# A nanobody against a DUF4087 domain

The site on this DUF4087 domain-containing protein from Alphaproteobacteria mixes aromatic rings with an acid and several amides, bordered by loops rich in proline and glycine. A binder has to cover the nonpolar surface without depriving the polar groups of their hydrogen bonds.

Target: MKGALLAMAVGLLAATSAGAAENRCGWYVNPTPGNWYLTDRDGDWWMRSQGGMEAEGFDNAPAFDEKQYVKLQPNGYGYGCACLSVDTDAANGNITRIYSGKILPLSRCRNDKALKKPE

Starting binder, a 120-residue nanobody: QVQLQESGGGLVQPGGSLRLSCAASGSISSIKFMGWYRQAPGKQREQVATILGSGSTQYADSVKGRFTISRDNAKNTVYLQMNSLKPEDTAVYYCNALILLDSGLMEMSWGQGTQVTVSS

Predicted structure:
Amino acid sequence: MKGALLAMAVGLLAATSAGAAENRCGWYVNPTPGNWYLTDRDGDWWMRSQGGMEAEGFDNAPAFDEKQYVKLQPNGYGYGCACLSVDTDAANGNITRIYSGKILPLSRCRNDKALKKPE
Amino acid sequence: QVQLQESGGGLVQPGGSLRLSCAASGSISSIKFMGWYRQAPGKQREQVATILGSGSTQYADSVKGRFTISRDNAKNTVYLQMNSLKPEDTAVYYCNALILLDSGLMEMSWGQGTQVTVSS
């Protein structure tokens, strides 16, 4: 493949671009079926909306940890604290791709004064 | 505890408009999430529109371009403007909210519903 070496050089330029994944940490919320969002210090970020958008790689989002989870409804649905590795569309407030994530202790979000109060 | 009260439902002809309101009352610091859902007879409840505390919105594909969700944070009220109504929009409409209480706790609450009937 003669062009593979040139494509690798172009690929390296793309790897140095502003396309690197973002690490975003905050309230990781699934309040009702099919609705998922992250609230961090910069605002609210949609991950999935029922009957609407869904981030690429949504299946890579972390499962809630029972010990680090606040249940909002008897049959599930609730929120936790997480860090996610993502791409975003800041103009629309969307997470466009999810690479990975992990659940944090609830205290990390509860004690974070930078997390904006919803208004 | 928080109570949600829907209003604005009724009977309307196809092509008509209605505006639903959902007012939240109680010791509310802020509303983090609010949504409109609907349930037609014999069908499962489905999401129509949602709005976050930031004002960011999402819509079901079936209502995009016809329905608009909005909120008035000073009144703790969310609205659903429904235009170009079709018989398929006939349902009981429910509001739902994730509310940050003055106590610092969060609470999920549902309204009792308001009937929308689109019929000639």

All structures and changes in binding described here were predicted, not measured. Numbering is sequential along each chain rather than by an antibody scheme. Each design was built from, and compared with, the best so far, called the template.

At the start, the binder's CDR2 lay against target Tyr37, Asp44 and Trp46. Its CDR1 reached target Pro31 and Pro118, and its CDR3 reached Leu72 and Gln73.

## CDR1 and CDR3 at the target's loops

The first design was S30N+M108N, and the computed verdict was a gain. Binder Met108 had packed on target Pro31, Leu72 and Gln73. Asn108 touched only Gln73 but hydrogen-bonded to it, plausibly a good match of amide with amide, while binder Met106 moved from target Tyr79 to Leu72. Binder Asn30 gave up the serine's contact with target Pro118. Both changes entered the template.

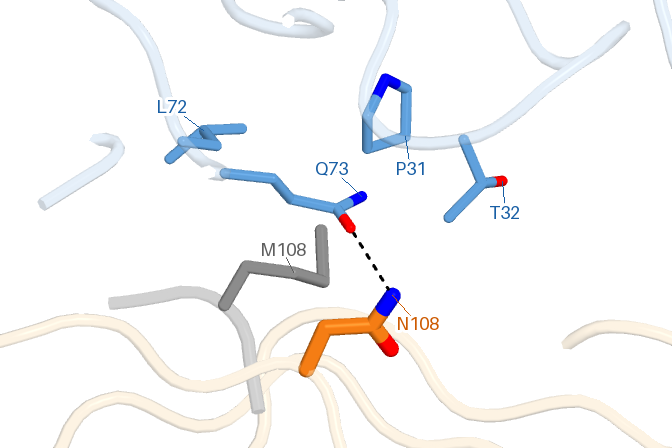
M108N beside target Pro31, Leu72 and Gln73, with the old side chain gray, the new one orange and target residues blue. The close-ups each come from a single predicted structure, whose polar contacts are dashed; the discussion ignores those that don't recur across predictions.

Given K32R+F33M+M106Y, binding was expected to improve. Binder Lys32 had only grazed the target's C-terminus, whereas Arg32 packed on Pro118 and hydrogen-bonded to its backbone. Binder Met33 kept the phenylalanine's contacts with target Pro31 and Asn35, and Tyr106 stayed on target Leu72. The firmer hold on Pro118 may have helped, though no change was tested alone. All three were carried forward.

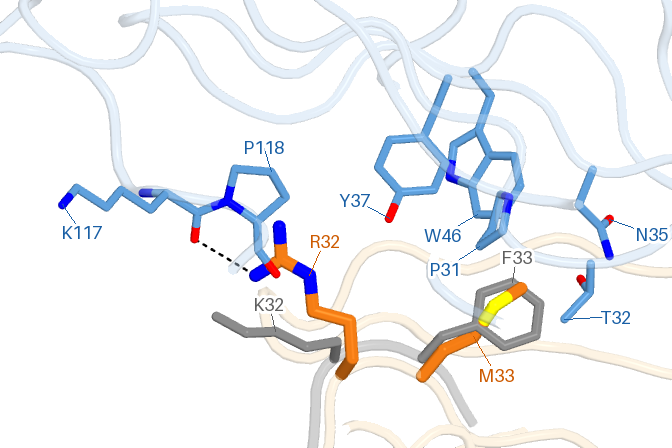
K32R+F33M near target Pro31, Asn35 and Pro118.

## CDR2 and the strands around Trp46

Following L52F+S54N+Q58Y, the binder was predicted to bind far more weakly, and in a different pose. Binder Leu52 had spanned target Tyr37, Asp44 and Trp46, but Phe52 reached only Trp46. Binder Asn54 bonded to the backbone of target Asp44 instead of its side chain. Tyr58 traded the glutamine's packing on target Trp46 and hydrogen bonds to Ser49 and Asn94 for contact with Met53. The rings may have been too bulky here.

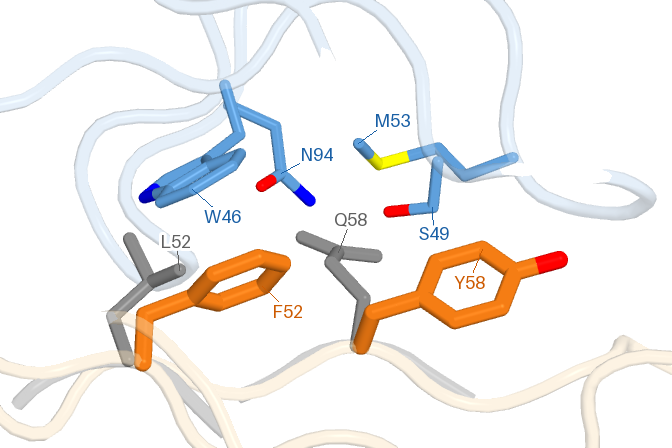
Q58Y+L52F near target Trp46, Ser49, Met53 and Asn94, with the old binder laid onto the new pose.

With S54R+L100S+Y106L, modelled binding was severely compromised. Binder Ser54 had simply hydrogen-bonded to target Asp44; Arg54 formed a salt bridge with it and bonded to the backbone of Asp40 and Gly43. Binder Leu106 still packed on target Leu72, and Ser100 hardly met the target. The contacts did not explain the loss, a reminder that a new salt bridge guarantees nothing.

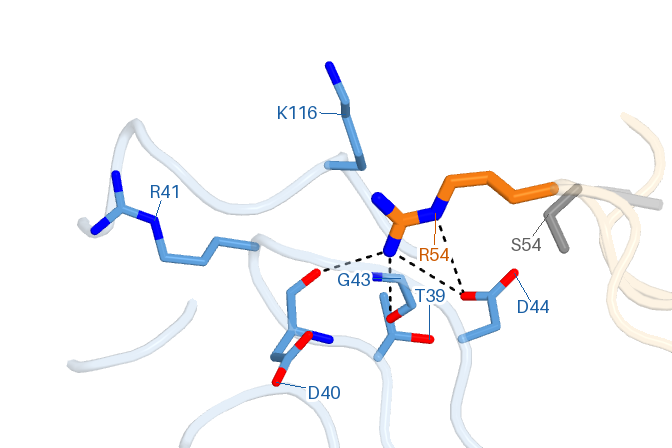
S54R among target Asp40, Gly43, Asp44 and Lys116.

Against the template, R32W+L52G ranked far lower for predicted binding. Binder Trp32 kept the backbone bond to target Pro118 and spread onto Val29, Pro31, Tyr37 and Glu119. Gly52, lacking a side chain, left target Tyr37 and Trp46 without the leucine's packing, which probably outweighed anything the tryptophan added.

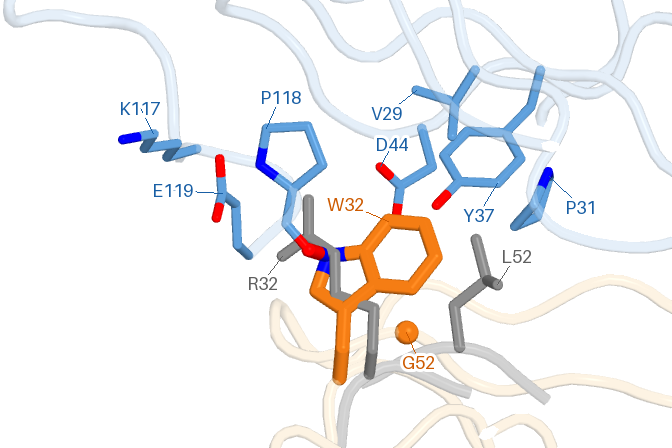
R32W+L52G near target Pro31, Tyr37, Asp44 and Pro118.

Changed by L52N+S56N, the binder was expected to bind much less strongly. No reliable pose emerged, so new contacts could not be read. Asparagine is close to leucine in size but polar, and was presumably a poor partner for the target's rings. The hydrogen bond from binder Ser56 to target Trp46 was also at stake.

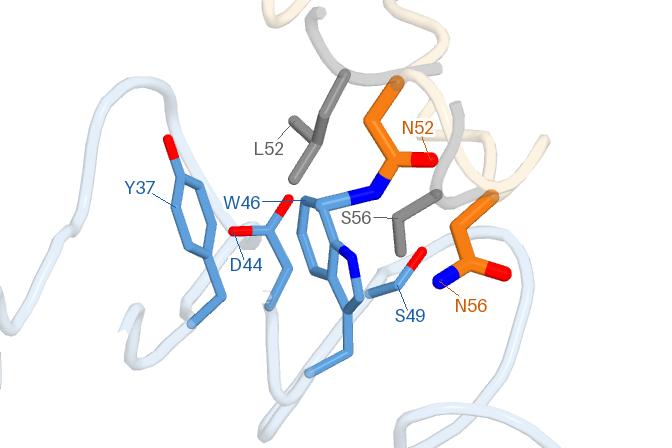
L52N+S56N beside target Tyr37, Asp44 and Trp46.

## The Leu72 and Pro118 patch

For R32M+Y59H, the computed verdict was a gain. Binder Met32 gave up the arginine's backbone bond but packed on both target Leu72 and Pro118, and binder Leu98 gained contact with target Pro31. A flexible, nonpolar chain seemed to suit this hydrophobic patch. Binder His59, like the tyrosine before it, was peripheral, although its share could not be separated. This design became the template.

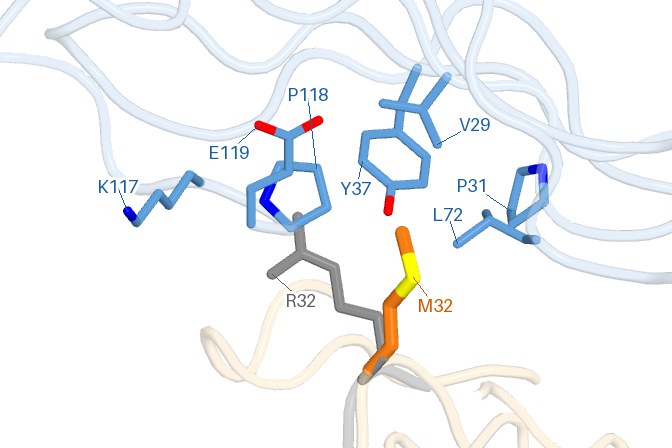
R32M near target Pro31, Leu72 and Pro118.

## The CDR2 side chains and their CDR3 counterparts

Given S56V+L98Y, the model expected diminished binding. Binder Val56 packed on target Tyr37, Asp44 and Trp46 but had no hydroxyl for the serine's hydrogen bond. In an altered pose, binder Tyr98 left the leucine's place on target Pro31, Leu72 and Gln73 to pack on Thr32 and Pro33 and bond to Asn75. Either change could have moved the binder.

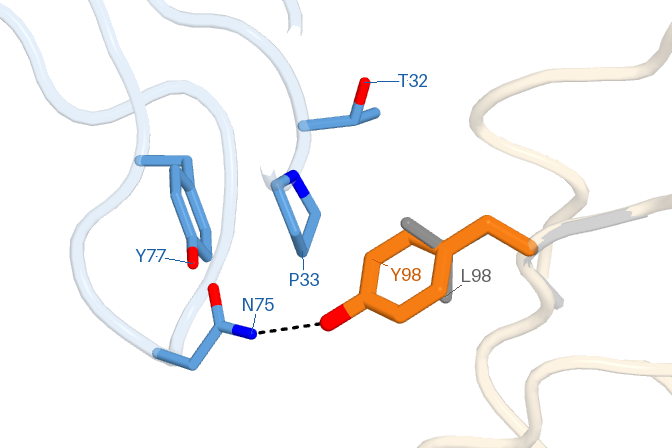
L98Y near target Thr32, Pro33 and Asn75, with the old binder laid onto the new pose.

Following L52P+L98Y, predicted binding was far weaker, and the complex could not be modelled with confidence. Tyr98 had still allowed a pose alongside Val56, so suspicion fell on binder Pro52. Proline constrains the backbone and lacks the reach that took leucine across target Tyr37 and Trp46.

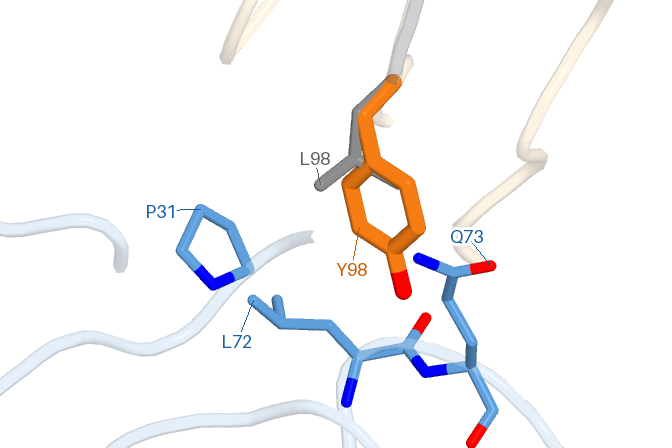
L98Y near target Pro31, Leu72 and Gln73, with the variant laid onto the template's pose.

If S54Y+T57Q were made, binding would probably be compromised. Binder Tyr54 packed on target Lys116 in place of the serine's hydrogen bond to Asp44, and binder Leu98 lost target Leu72. Since binder position 57 only brushed target Trp46 before and after, the missing bond was the likelier cause.

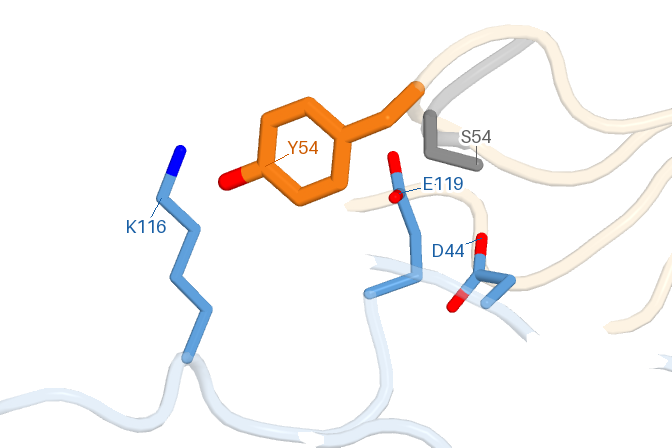
S54Y near target Asp44, Lys116 and Glu119.

Compared with the template, T50L+L52R ranked far lower in the predictions and gave no dependable pose. Binder Thr50 and Leu52 had both packed on target Trp46. Enlarging both, and adding a charge, may have overcrowded that surface despite the nearby acid of target Asp44.

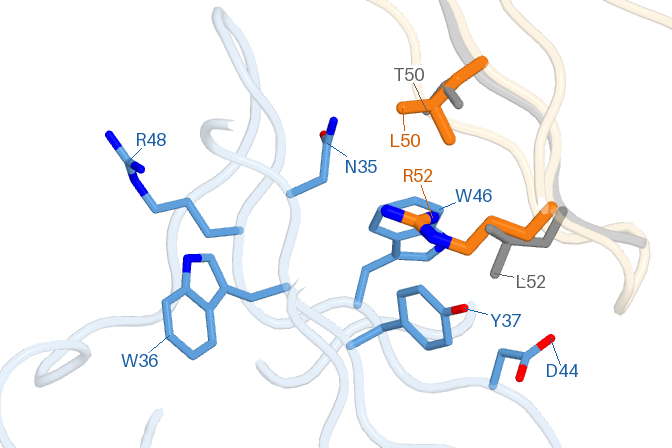
L52R+T50L near target Tyr37, Asp44 and Trp46, with the variant laid onto the template's pose.

Carrying S54D+Y106H, the binder was predicted to bind much less strongly, again without a trustworthy pose. Binder Asp54 would have set a carboxylate beside target Asp44, a likely source of repulsion. His106 replaced a tyrosine that, in this template, packed on target Leu72 and bonded to the backbone of Pro118.

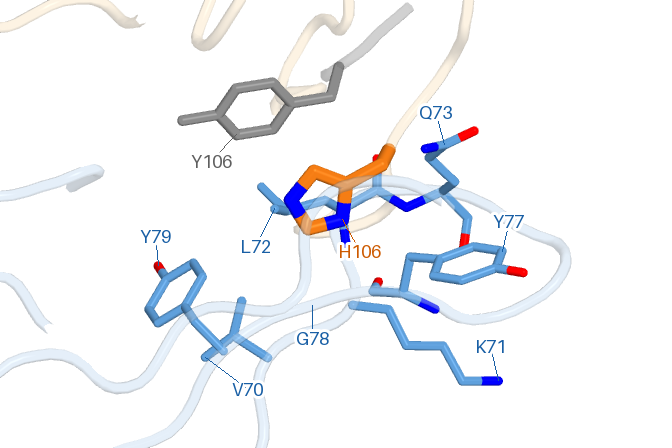
Y106H near target Leu72, Gln73 and Tyr79, with the variant laid onto the template's pose.

For L52I+S56T+T57P, the computed verdict was a loss. Binder Ile52 met the same target residues as leucine. Thr56 packed on target Trp46 and bonded to it through backbone, in place of the serine's side-chain bond, while Pro57 stayed marginal. Binder Leu98 lost target Leu72. Branching or a stiffer backbone may have disturbed the fit, but the contacts gave no clear answer.

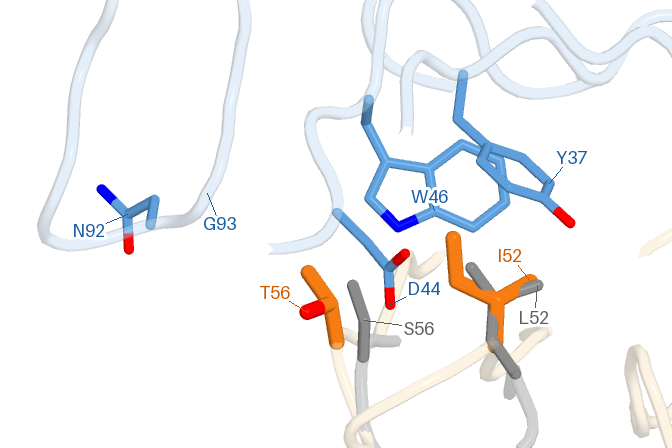
L52I+S56T beside target Tyr37, Asp44 and Trp46.

## From Gln73 across to Asn94

Given M32F+N108S, expected binding was essentially unaltered, and the template was retained. Binder Phe32 added target Val29, Pro31 and Glu119 to the methionine's contacts, while Ser108 lost the asparagine's hydrogen bond to target Gln73. The effects may have cancelled, or both may have been small.

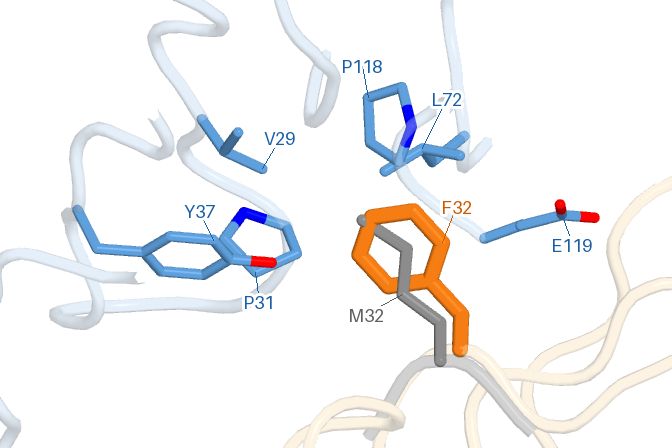
M32F among target Val29, Pro31, Leu72 and Pro118.

Following L52Q+H59G, the modelled binder held far more weakly and found no convincing pose. Binder His59 had only grazed target Gly52. The likelier problem was binder Gln52, another polar replacement for the leucine on the target's aromatic rings.

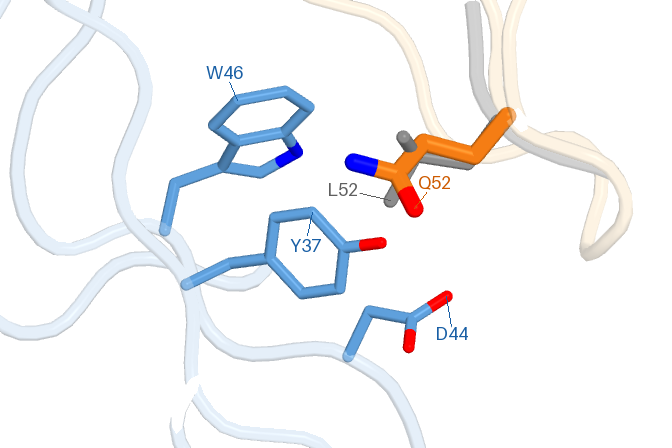
L52Q near target Tyr37, Asp44 and Trp46, with the variant laid onto the template's pose.

With Q58W+Y106V+N108Y, binding was predicted to be badly compromised. Binder Trp58 lost the glutamine's bonds to target Ser49 and Asn94, Val106 scarcely reached target Leu72, and Tyr108 left target Gln73 for Thr32. The pose shifted, breaking the hydrogen bonds from binder Gln47, Ser56 and Asp61 to target Gln50, Trp46 and Gly51, respectively. As with tyrosine, a ring at binder position 58 accompanied a displaced binder.

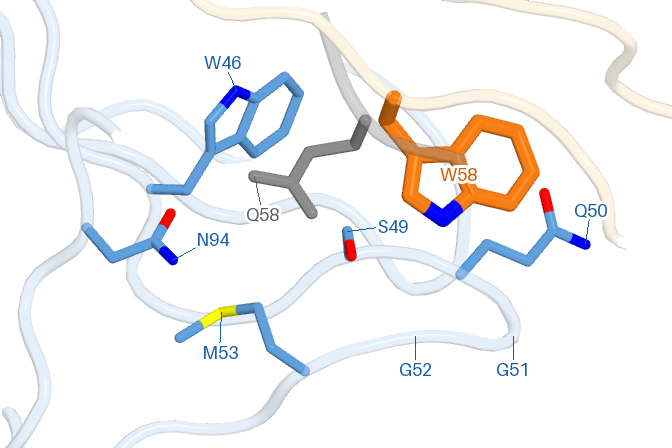
Q58W near target Trp46, Ser49, Gly51 and Asn94.

Set against the template, M33L+Q58K+Y106W ranked about equally for predicted binding and was not adopted. Binder Lys58 kept the packing on target Trp46 and the bond to Asn94, exchanging the Ser49 bond for one to the backbone of Asn92. A slender hydrogen-bond donor could apparently stand in for glutamine. Binder Leu33 kept target Pro31 but lost Asn35, and Trp106 kept target Leu72 but lost the Pro118 bond.

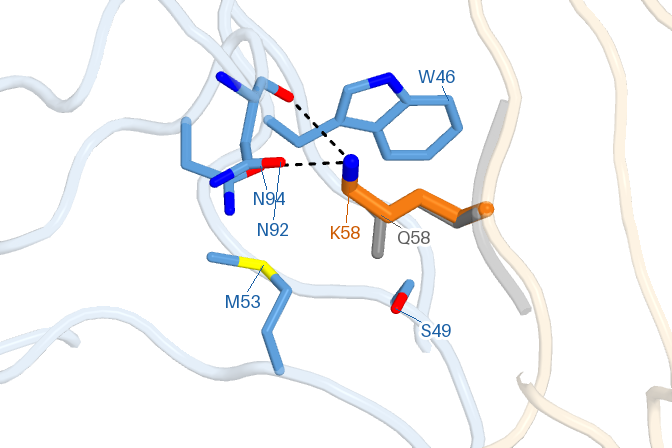
Q58K among target Trp46, Ser49, Asn92 and Asn94.

Changed by S54D+Y106G, the binder was expected to bind much less strongly, and its placement was uncertain. Binder Asp54 again risked repelling target Asp44, while Gly106 removed the ring that had covered target Leu72. Both could have contributed.

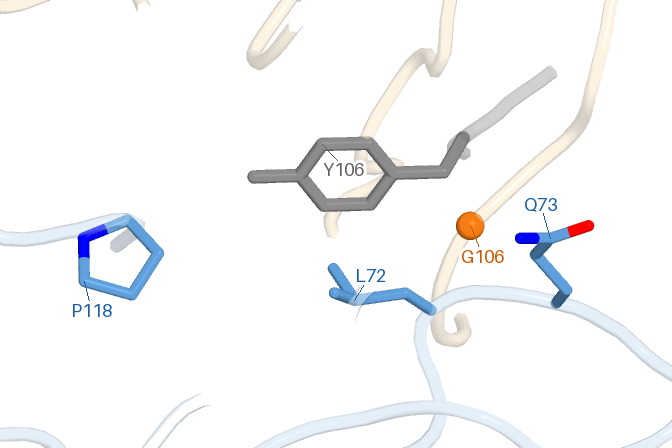
Y106G near target Leu72, Gln73 and Pro118, with the variant laid onto the template's pose.

For S56G+H59G+Y106H, the computed verdict was a loss. Binder Gly56 forfeited the hydrogen bond to target Trp46, and Gly59 remained peripheral. His106 kept target Leu72 and bonded to Glu119 instead of Pro118. Binder Gln58 lost its bond to target Ser49, and Leu98 its packing on Leu72. Because a pose survived here, Asp54 and Gln52 looked the more responsible for the earlier lost poses involving His106 and Gly59.

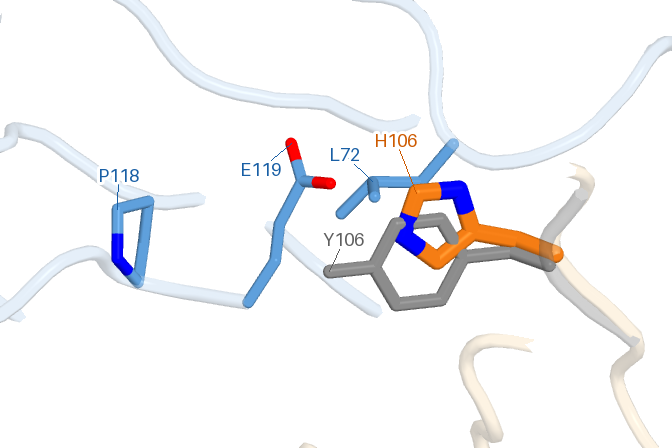
Y106H beside target Leu72, Pro118 and Glu119.

## The whole interface

The best design was the template formed by R32M+Y59H, which differed from the start by S30N+K32M+F33M+Y59H+M106Y+M108N. It was predicted to bind far better than the starting binder, with a confidently modelled interface.

Final binder: QVQLQESGGGLVQPGGSLRLSCAASGSISNIMMMGWYRQAPGKQREQVATILGSGSTQHADSVKGRFTISRDNAKNTVYLQMNSLKPEDTAVYYCNALILLDSGLYENSWGQGTQVTVSS

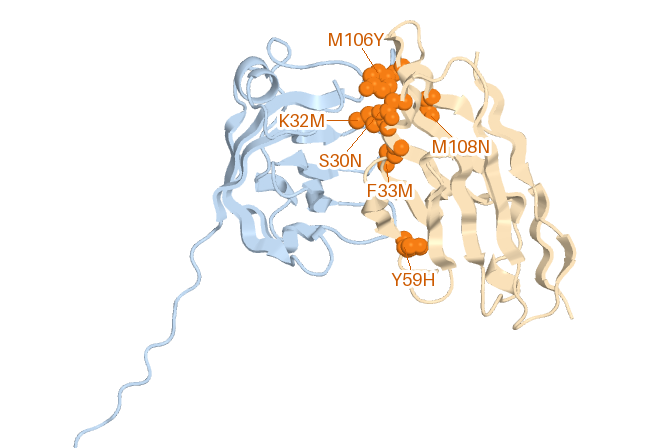
The final complex, with the target pale blue, the binder pale orange and side chains that differ from the start as orange spheres.

Although every design combined changes, the predictions favored leaving the core of CDR2 intact. That meant binder Leu52 across target Tyr37, Asp44 and Trp46, Thr50 on Trp46, and small hydroxyl side chains, Ser54 and Ser56, bonding to Asp44 and Trp46. Binder position 58 suited a slender donor, glutamine or lysine, reaching target Asn94. Framework Gln47 and Asp61 held the target loop at Gln50 and Gly51.

The predicted gains came mainly with changes in CDR1 and CDR3. The favored arrangement set nonpolar binder Met32, Met33 and Leu98 against the target's Pro31, Leu72 and Pro118, an aromatic residue at binder position 106 on Leu72, and the amide of binder Asn108 against Gln73. The predictions argued against any tested replacement of binder Leu52, Ser54 or Ser56, especially a polar residue at 52 or an acid at 54, and against rings at 58 or 98. Added contacts did not make up for disturbing these positions.